The target is the alpha subunit of DNA-directed RNA polymerase from Planctomycetia, possibly a single domain of it: MSRTRVPLPKADLRRKRFAEVLDLPVAQLNLPVRTVNFLEDDGVLVVKDLLNCTRERLLGIPNFGEKALEQVFQALHDVGLACTIQEGGQGRWTYVGDV

The starting design is a helical minibinder of 94 residues: SDEKIADAGLNLIMINVMMLKDAYKKGEKSKKEISAMAMNIADNIAELIRMAKKKKLLSKDFKAEIKELIEETLEVVKDDKKVAKKLRKLLKFD

Computed backbone of the complex, before any changes:
């Protein structure tokens, strides 16, 4: 019995890809080992945890400064998540269109 | 480009919806926390709509993708009347 294969809709392919990315350990991101250690010591273990963090929480991690935050932005871009965190009281992840 | 920024915003909202659905399925977050996540999604959707409208990127197809994400969020939080009302109001954007 042969099956007719139908290509997945664009939205479904995007969801499948990001489901895999969300479960990636932060240790597998292109980050310096010390930045990974800062995150893991604060209980930020996978990409999903990162995306649940506010800017205030990340910058509140001991020794985690603006440079480490920039490294996280770049690492997320490298796995296809073009995002940033807005400054100020909103503190939420917002996507920027360029990688 | 403005189109890439709008697409990135749609990706963020989709990821937020995926995280909401996973948190709801696992039952590890309280109802209050789930509602807070859904409210944050609504805020991001409102921001995306404002930006897309300003840049004239709110095509029929783009509107349909946003509406699908609103509806997926509603399915999770339909029992929270405050959050559900906000999401239903967002469905009427033009």
């Amino acid at each position: 019995m042969s099956r007719t294969r139908v290509p997945l809709p664009k939205a479904d392919l995007r969801r499948k890809r990001f489901a895999e990315v969300l479960d990636l350990p932060v240790a597998q991101l292109n980050l310096p080992v010390r930045t990974v250690n800062f995150l893991e010591d604060d209980g930020v273990l996978v990409v999903k945890d990162l995306l649940n963090c506010t800017r205030e929480r990340l910058l509140g991690i001991p020794n985690f400064g603006e440079k480490a935050l920039e490294q996280v932005f770049q690492a997320l871009h490298d796995v296809g998540l073009a995002c940033t965190i807005q400054e100020g009281g909103q503190g939420r992840w917002t996507y920027v269109g360029d990688v | 480009s403005d189109e890439k920024i709008a697409d990135a915003g749609l990706n963020l909202i989709m990821i937020n919806v995926m995280m909401l659905k996973d948190a709801y399925k696992k039952g590890e977050k309280s109802k209050k926390e789930i509602s807070a996540m859904a409210m944050n999604i609504a805020d991001n959707i409102a921001e995306l709509i404002r930006m897309a409208k300003k840049k004239k990127l709110l095509s029929k197809d783009f509107k349909a993708e946003i509406k699908e994400l609103i509806e997926e969020t509603l399915e999770v939080v339909k029992d929270d009347k405050k959050v559900a009302k906000k999401l239903r109001k967002l469905l009427k954007f033009d």

The site combines a hydrophobic patch (target Phe18, Leu22, Leu51 and Leu81), a strand carrying Trp93 to Tyr95, and the basic residues Arg14, Arg15 and Lys48. The binder's first helix lies across it, and its third helix offers glutamates to the two arginines. All structures and binding effects here are computed, and none has been tested experimentally. Replacements always refer to the binder, and each variant is compared with the reference, the best design up to that point.

## Variant 1: L12M/M18F

In the first helix, Leu12 rests on the target strand, and Met18 lies against target Arg15, Phe18, Ala19 and Leu22. The calculation disfavors the pair and finds no reliable pose. Both replacements are hydrophobic, so the difficulty may be shape, particularly a rigid ring in place of flexible methionine.

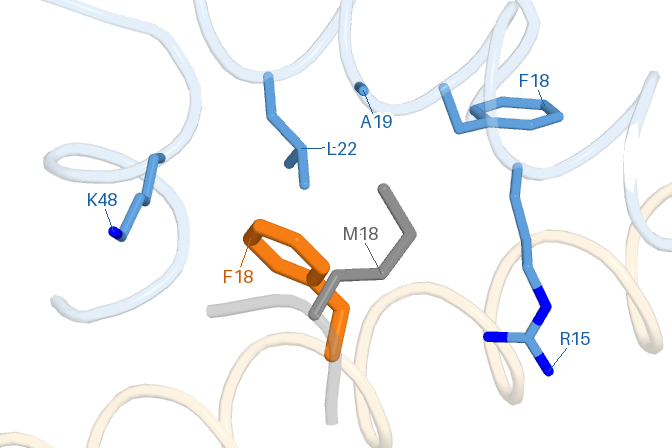
M18F near target Arg15, Phe18, Ala19, Leu22 and Lys48, with the old side chain gray, the new one orange and target residues blue. In every panel, a dashed line is a polar contact in that particular model; only those that persist from model to model count as bonds in the text.

## Variant 2: K26A/D61E

Binder Lys26 sits close to target Lys48, while Asp61 in the third helix has no consistent partner. The result is a large predicted gain, and this becomes the reference. Neither new residue holds a steady contact, but binder Ile5 now reaches target Tyr95 and Gly97. Relief of repulsion between the lysines is a plausible cause, though D61E may contribute.

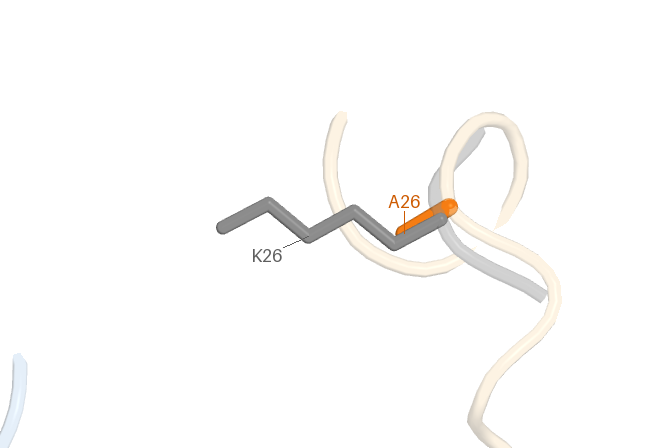
K26A, with the old binder superimposed on the new pose and no target residue near enough to draw.

## Variant 3: M18G/L48F/E65Y

Met18 touches target Ala19, Leu48 in the second helix touches target Tyr95, and Glu65 forms a salt bridge with target Arg14. This variant scores far below the reference, with no dependable binding mode. Glycine removes a side chain and can weaken a helix, while tyrosine gives up the charge pairing; either could matter.

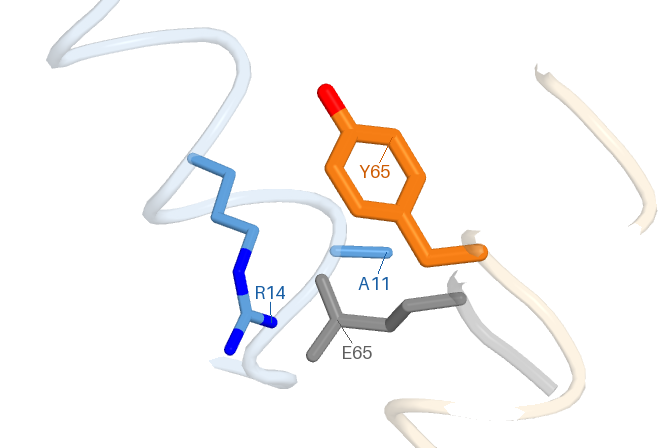
E65Y beside target Ala11 and Arg14.

## Variant 4: M14N/L69I

Met14 lies along target Arg14 and Arg15, and Leu69 only grazes the latter. The replacements are predicted to impair binding. Asn14 contacts target Arg14 and Phe18, Ile69 has no steady partner, and binder Asp22 loses its salt bridge to target Lys48. Methionine probably covers the arginines' aliphatic stems better than a short amide does.

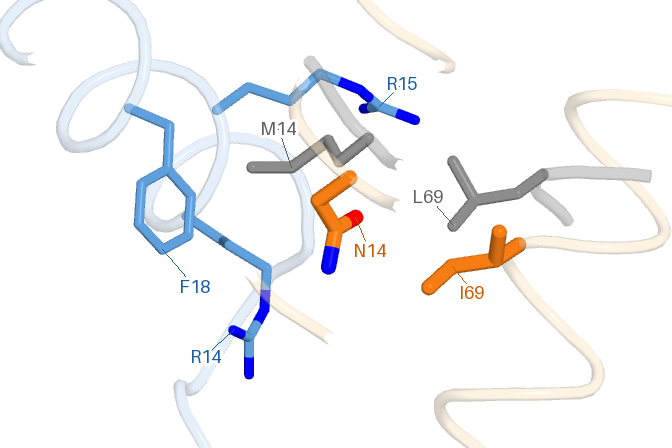
M14N and L69I with target Arg14, Arg15 and Phe18.

## Variant 5: I5Y/E47V

Ile5 and Glu47 both touch target Tyr95, and Ile5 also meets Gly97. The combination is predicted to be deleterious. Yet Tyr5 adds hydrogen bonds to target Tyr95 and Val96, and Val47 contacts both. Binder Ala8 does lose target Leu81, but the contacts give no clear explanation.

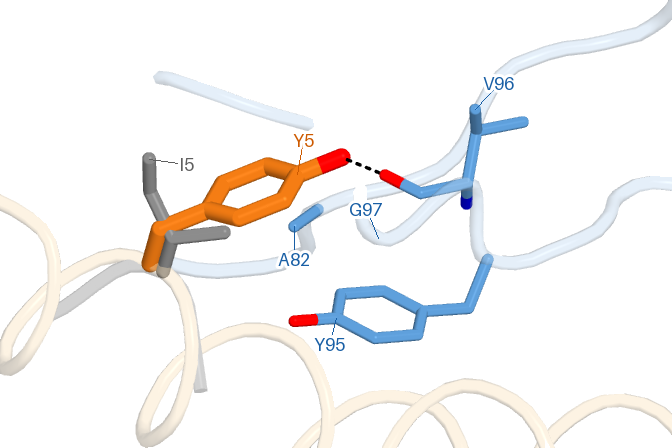
I5Y among target Ala82, Tyr95, Val96 and Gly97.

## Variant 6: I5L/A8L/I15R

Ile5 meets target Tyr95 and Gly97, Ala8 meets target Leu81 and Ala82, and Ile15 sits in the hydrophobic patch. A large predicted loss follows, and the pose becomes uncertain. Burying arginine among nonpolar residues is likely costly, and leucine may crowd position 8.

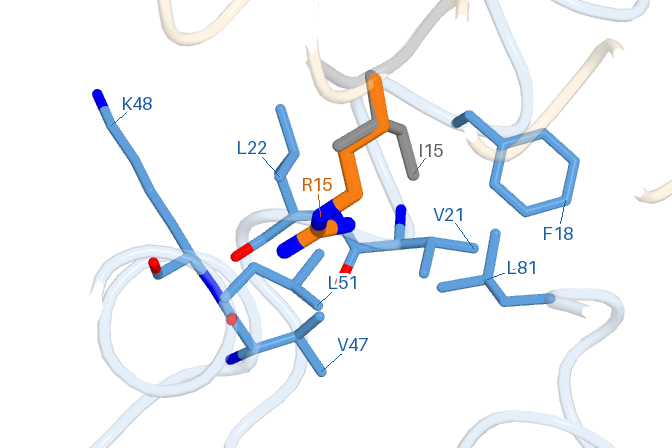
I15R, superimposed on the earlier pose, with target Phe18, Leu22, Leu51 and Leu81 among the residues drawn.

## Variant 7: M14D/I15M

Met14 covers target Arg14 and Arg15, next to Ile15 in the hydrophobic patch. The calculation strongly disfavors this variant and cannot place it with confidence. Although aspartate complements arginine in charge, it offers little nonpolar surface and is a poor helix former. The longer Met15 may also fit badly.

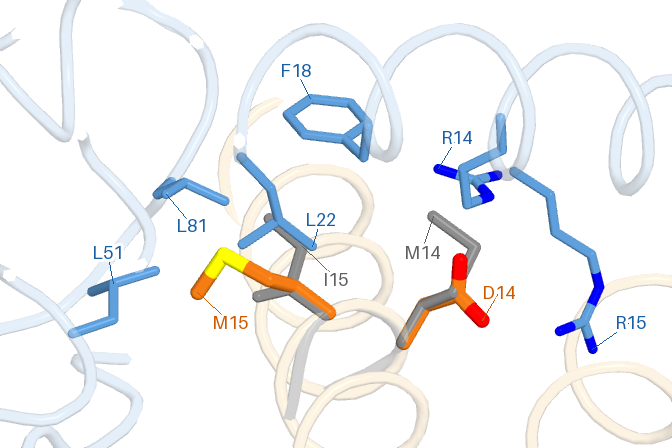
I15M and M14D, superimposed on the earlier pose, near target Arg14, Arg15, Phe18 and Leu22.

## Variant 8: D7E/A36L/K54E

Asp7 pairs with target Arg14 and Lys54 with target Asp98, while Ala36 brushes target Gln90 and Arg92. Binding is predicted to be greatly impaired. Both salt bridges disappear, and Leu36 adds little. The Arg14 pairing may depend on side-chain length as well as charge, and Glu54 brings an acid toward an acidic neighbor.

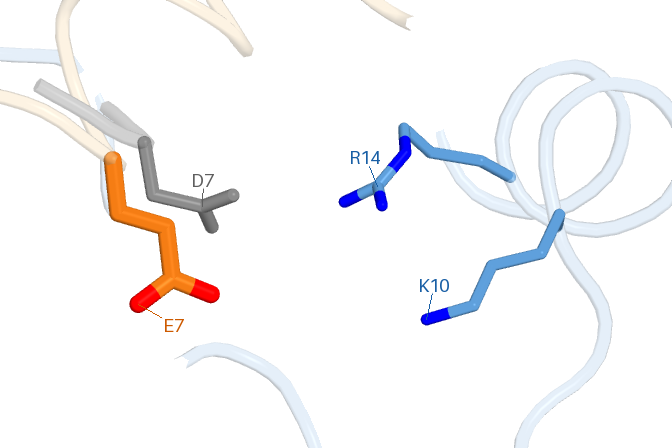
D7E near target Lys10 and Arg14.

## Variant 9: M37H/M51I/E65K

Met37 skims target Arg92, Met51 rests on target Gly97, and Glu65 pairs with target Arg14. The variant falls far below the reference in the calculation, and no convincing pose emerges. Turning a salt bridge into two facing positive charges is the likeliest cause, though it is not isolated.

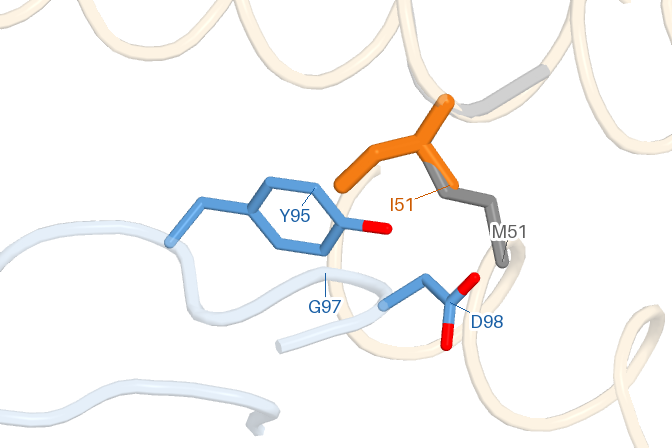
M51I, superimposed on the earlier pose, beside target Tyr95, Gly97 and Asp98.

## Variant 10: A36Y/M37E/E72H

Ala36 and Met37 make marginal contact with target Arg92, and Glu72 forms a salt bridge with target Arg15. The predicted loss is large. Glu37 gains a salt bridge to Arg92, but Tyr36 and His72 have no steady partners. The new pairing apparently cannot offset the lost one and the reduced packing of binder Ile5, Ala8 and Asn40.

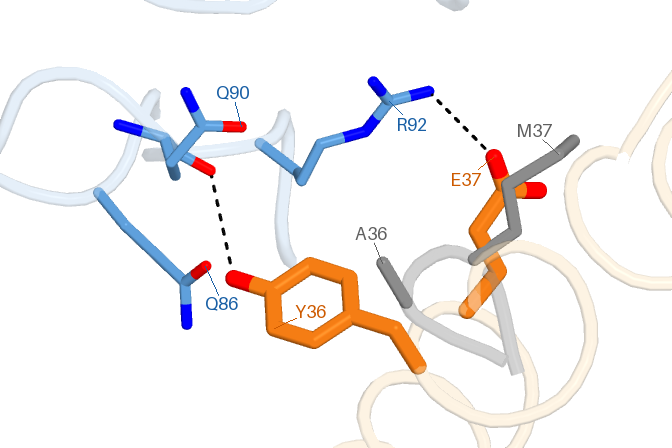
A36Y and M37E with target Gln86, Gln90 and Arg92.

## Variant 11: M19L/E47R

Met19 contacts target Leu22, Leu51 and Asn52, and Glu47 lies on target Tyr95. This pair scores below the reference. Leu19 keeps those neighbors and adds target Lys48, whereas Arg47 only grazes Tyr95 and Asp98. Poorer packing at position 47 may be responsible.

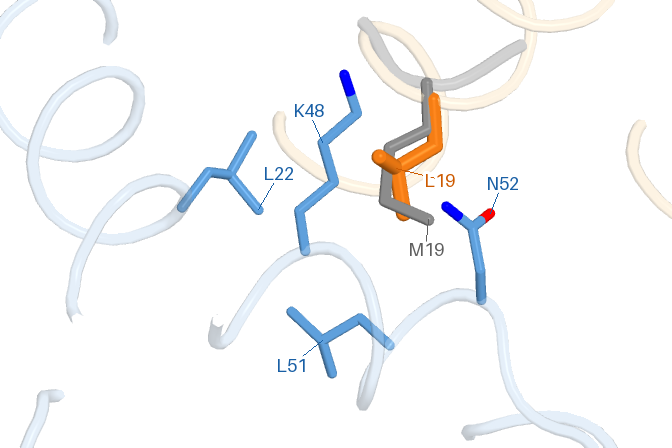
M19L against target Leu22, Lys48, Leu51 and Asn52.

## Variant 12: L12F/I15A/K89E

Leu12 touches target Cys83, Thr94 and Tyr95, Ile15 occupies the hydrophobic patch, and Lys89 in the fourth helix has no steady contact. The replacements are predicted to be beneficial and are carried forward. Phe12 also reaches target Trp93, Ala15 retains only target Leu22, and Glu89 remains unpaired. A larger residue at 12 and a smaller one a turn away may together seat the helix better.

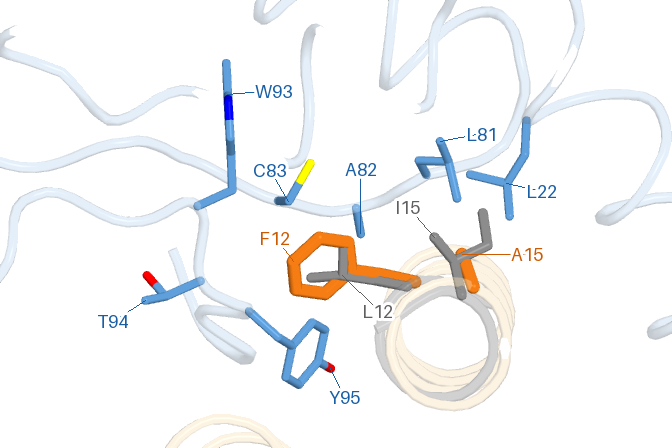
L12F and I15A with target Leu22, Leu81, Cys83 and Trp93 to Tyr95.

## Variant 13: L10I/A15G

Leu10 lies against target Arg14, and Ala15 against target Leu22. The calculation disfavors the pair heavily. Ile10 keeps its contact, but Gly15 hardly reaches the patch, and binder Met19 also loses Leu22. Position 15 may need at least a methyl group, and both replacements tend to make a helix less stable.

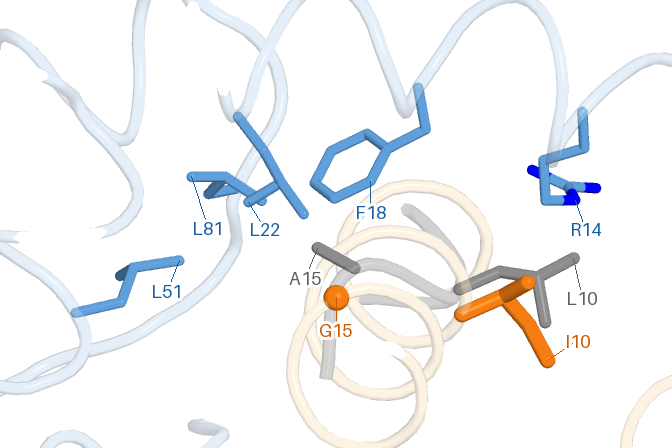
A15G and L10I with target Arg14, Phe18, Leu22, Leu51 and Leu81.

## Variant 14: A8L/N44Y/E65Y

Ala8 makes a backbone hydrogen bond with target Ala82, Asn44 bonds to the backbone of target Tyr95, and Glu65 pairs with target Arg14. The effect is predicted to be strongly deleterious. Leu8 still touches Ala82 but loses the bond, Tyr44 bonds to target Trp93 instead, and Tyr65 keeps only target Ala11. Added bulk seems to displace specific polar interactions.

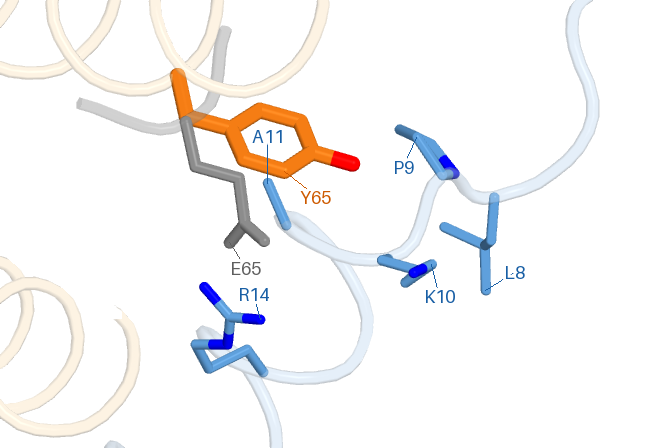
E65Y beside target Pro9, Lys10, Ala11 and Arg14.

## Variant 15: A8G/N44D

Ala8 and Asn44 contact target Ala82 and Tyr95 respectively, each with a hydrogen bond to the backbone. The calculation favors this variant, which becomes the reference. Gly8 preserves its bond, while Asp44 keeps Tyr95 and adds a salt bridge to target Arg92 and a hydrogen bond to Thr94. Binder Ile5 and Asn40 also gain hydrogen bonds. The carboxylate probably anchors the strand, and glycine may allow a closer approach.

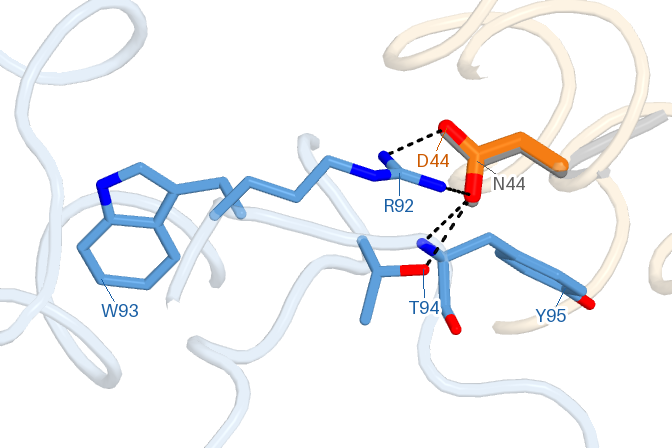
N44D alongside target Arg92, Trp93, Thr94 and Tyr95.

## Variant 16: M19K/E65L

Met19 contacts target Leu22, Lys48 and Leu51, and Glu65 pairs with target Arg14. The variant scores far lower and has no trustworthy pose. Lysine would put a positive charge near both the leucines and Lys48, while Leu65 cannot form a salt bridge.

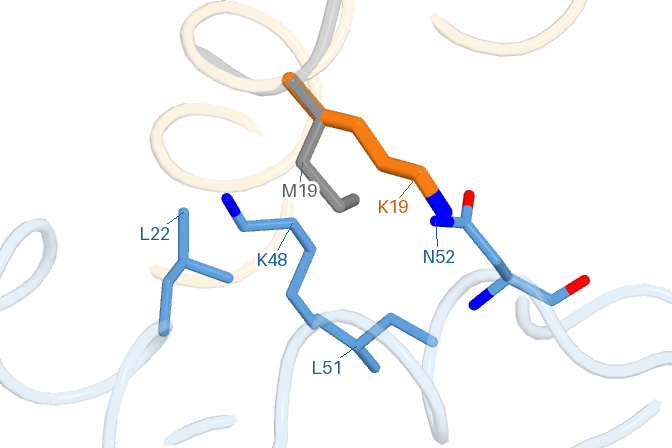
M19K, superimposed on the earlier pose, with target Leu22, Lys48, Leu51 and Asn52.

## Variant 17: M18S/M19N/D22E

Met18 and Met19 together cover target Phe18, Leu22 and Leu51, while Asp22 only just reaches target Lys48. Binding is predicted to be severely impaired, and the placement is unresolved. Short polar side chains probably leave too much of the hydrophobic patch uncovered.

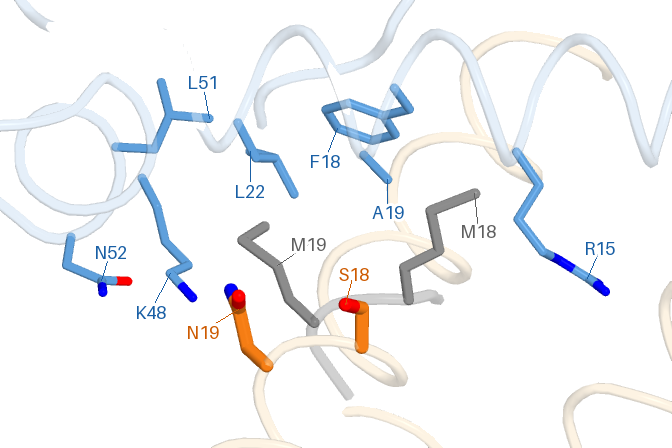
M19N and M18S with target Arg15, Phe18, Ala19, Leu22, Lys48 and Leu51.

## Variant 18: F12M/M18S/M19K

Phe12 rests on target Cys83 and Trp93 to Tyr95, and the two methionines flank target Leu22. This is a large predicted loss, with no reliable pose. Removing the ring and making both methionine positions polar likely weakens packing along much of the helix.

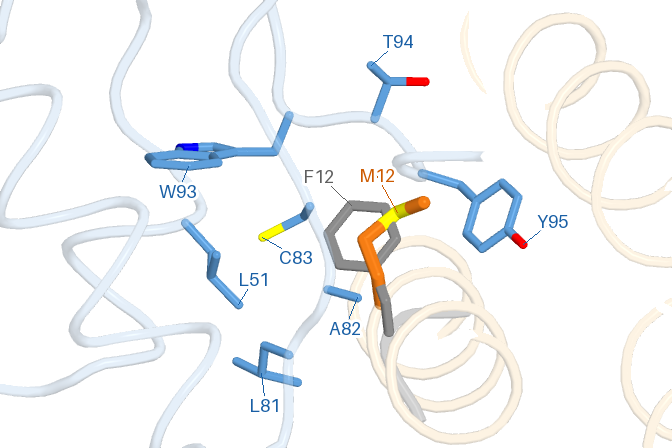
F12M with target Leu51, Leu81, Cys83 and Trp93 to Tyr95.

## The resulting design

Variant 15 is the best overall. It carries A8G/L12F/I15A/K26A/N44D/D61E/K89E, has a confidently modeled interface and scores far above the start.

Its sequence is: SDEKIADGGLNFIMANVMMLKDAYKAGEKSKKEISAMAMNIADDIAELIRMAKKKKLLSKEFKAEIKELIEETLEVVKDDKKVAKKLRELLKFD

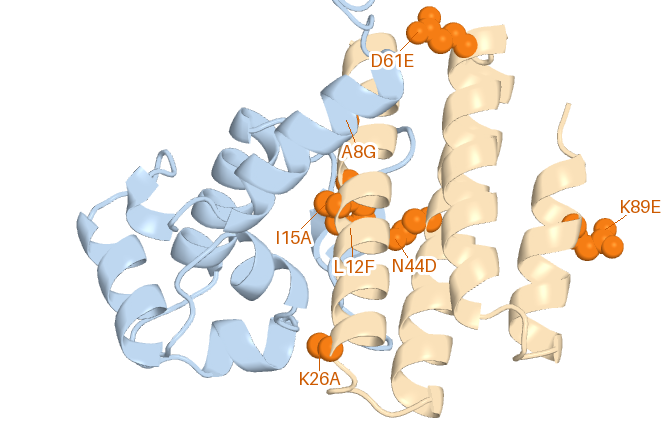
The final complex, with the target pale blue, the binder pale orange and side chains that differ from the start as orange spheres.

## What the target wants

Every variant combines replacements, so preferences at single positions are inferences. The predictions favor a first helix with glycine at 8 against target Ala82, phenylalanine at 12 on the strand, and alanine at 15 facing target Leu22. Methionines at 14, 18 and 19 cover the arginine stems and the hydrophobic patch.

Around this core, the predictions favor acids facing the target's arginines: binder Asp7 and Glu65 for Arg14, Glu68 and Glu72 for Arg15, and Asp44 for Arg92. Binder Asn40 and Asp44 supply hydrogen bonds along the strand and the preceding loop, while Arg50 and Lys54 meet target Asp98.

The calculations argue against leucine at 8, glycine or arginine at 15, short polar residues in place of the three methionines, and giving up the glutamate at 65 or 72. They also suggest keeping positive charge at binder positions 19 and 26 away from target Lys48.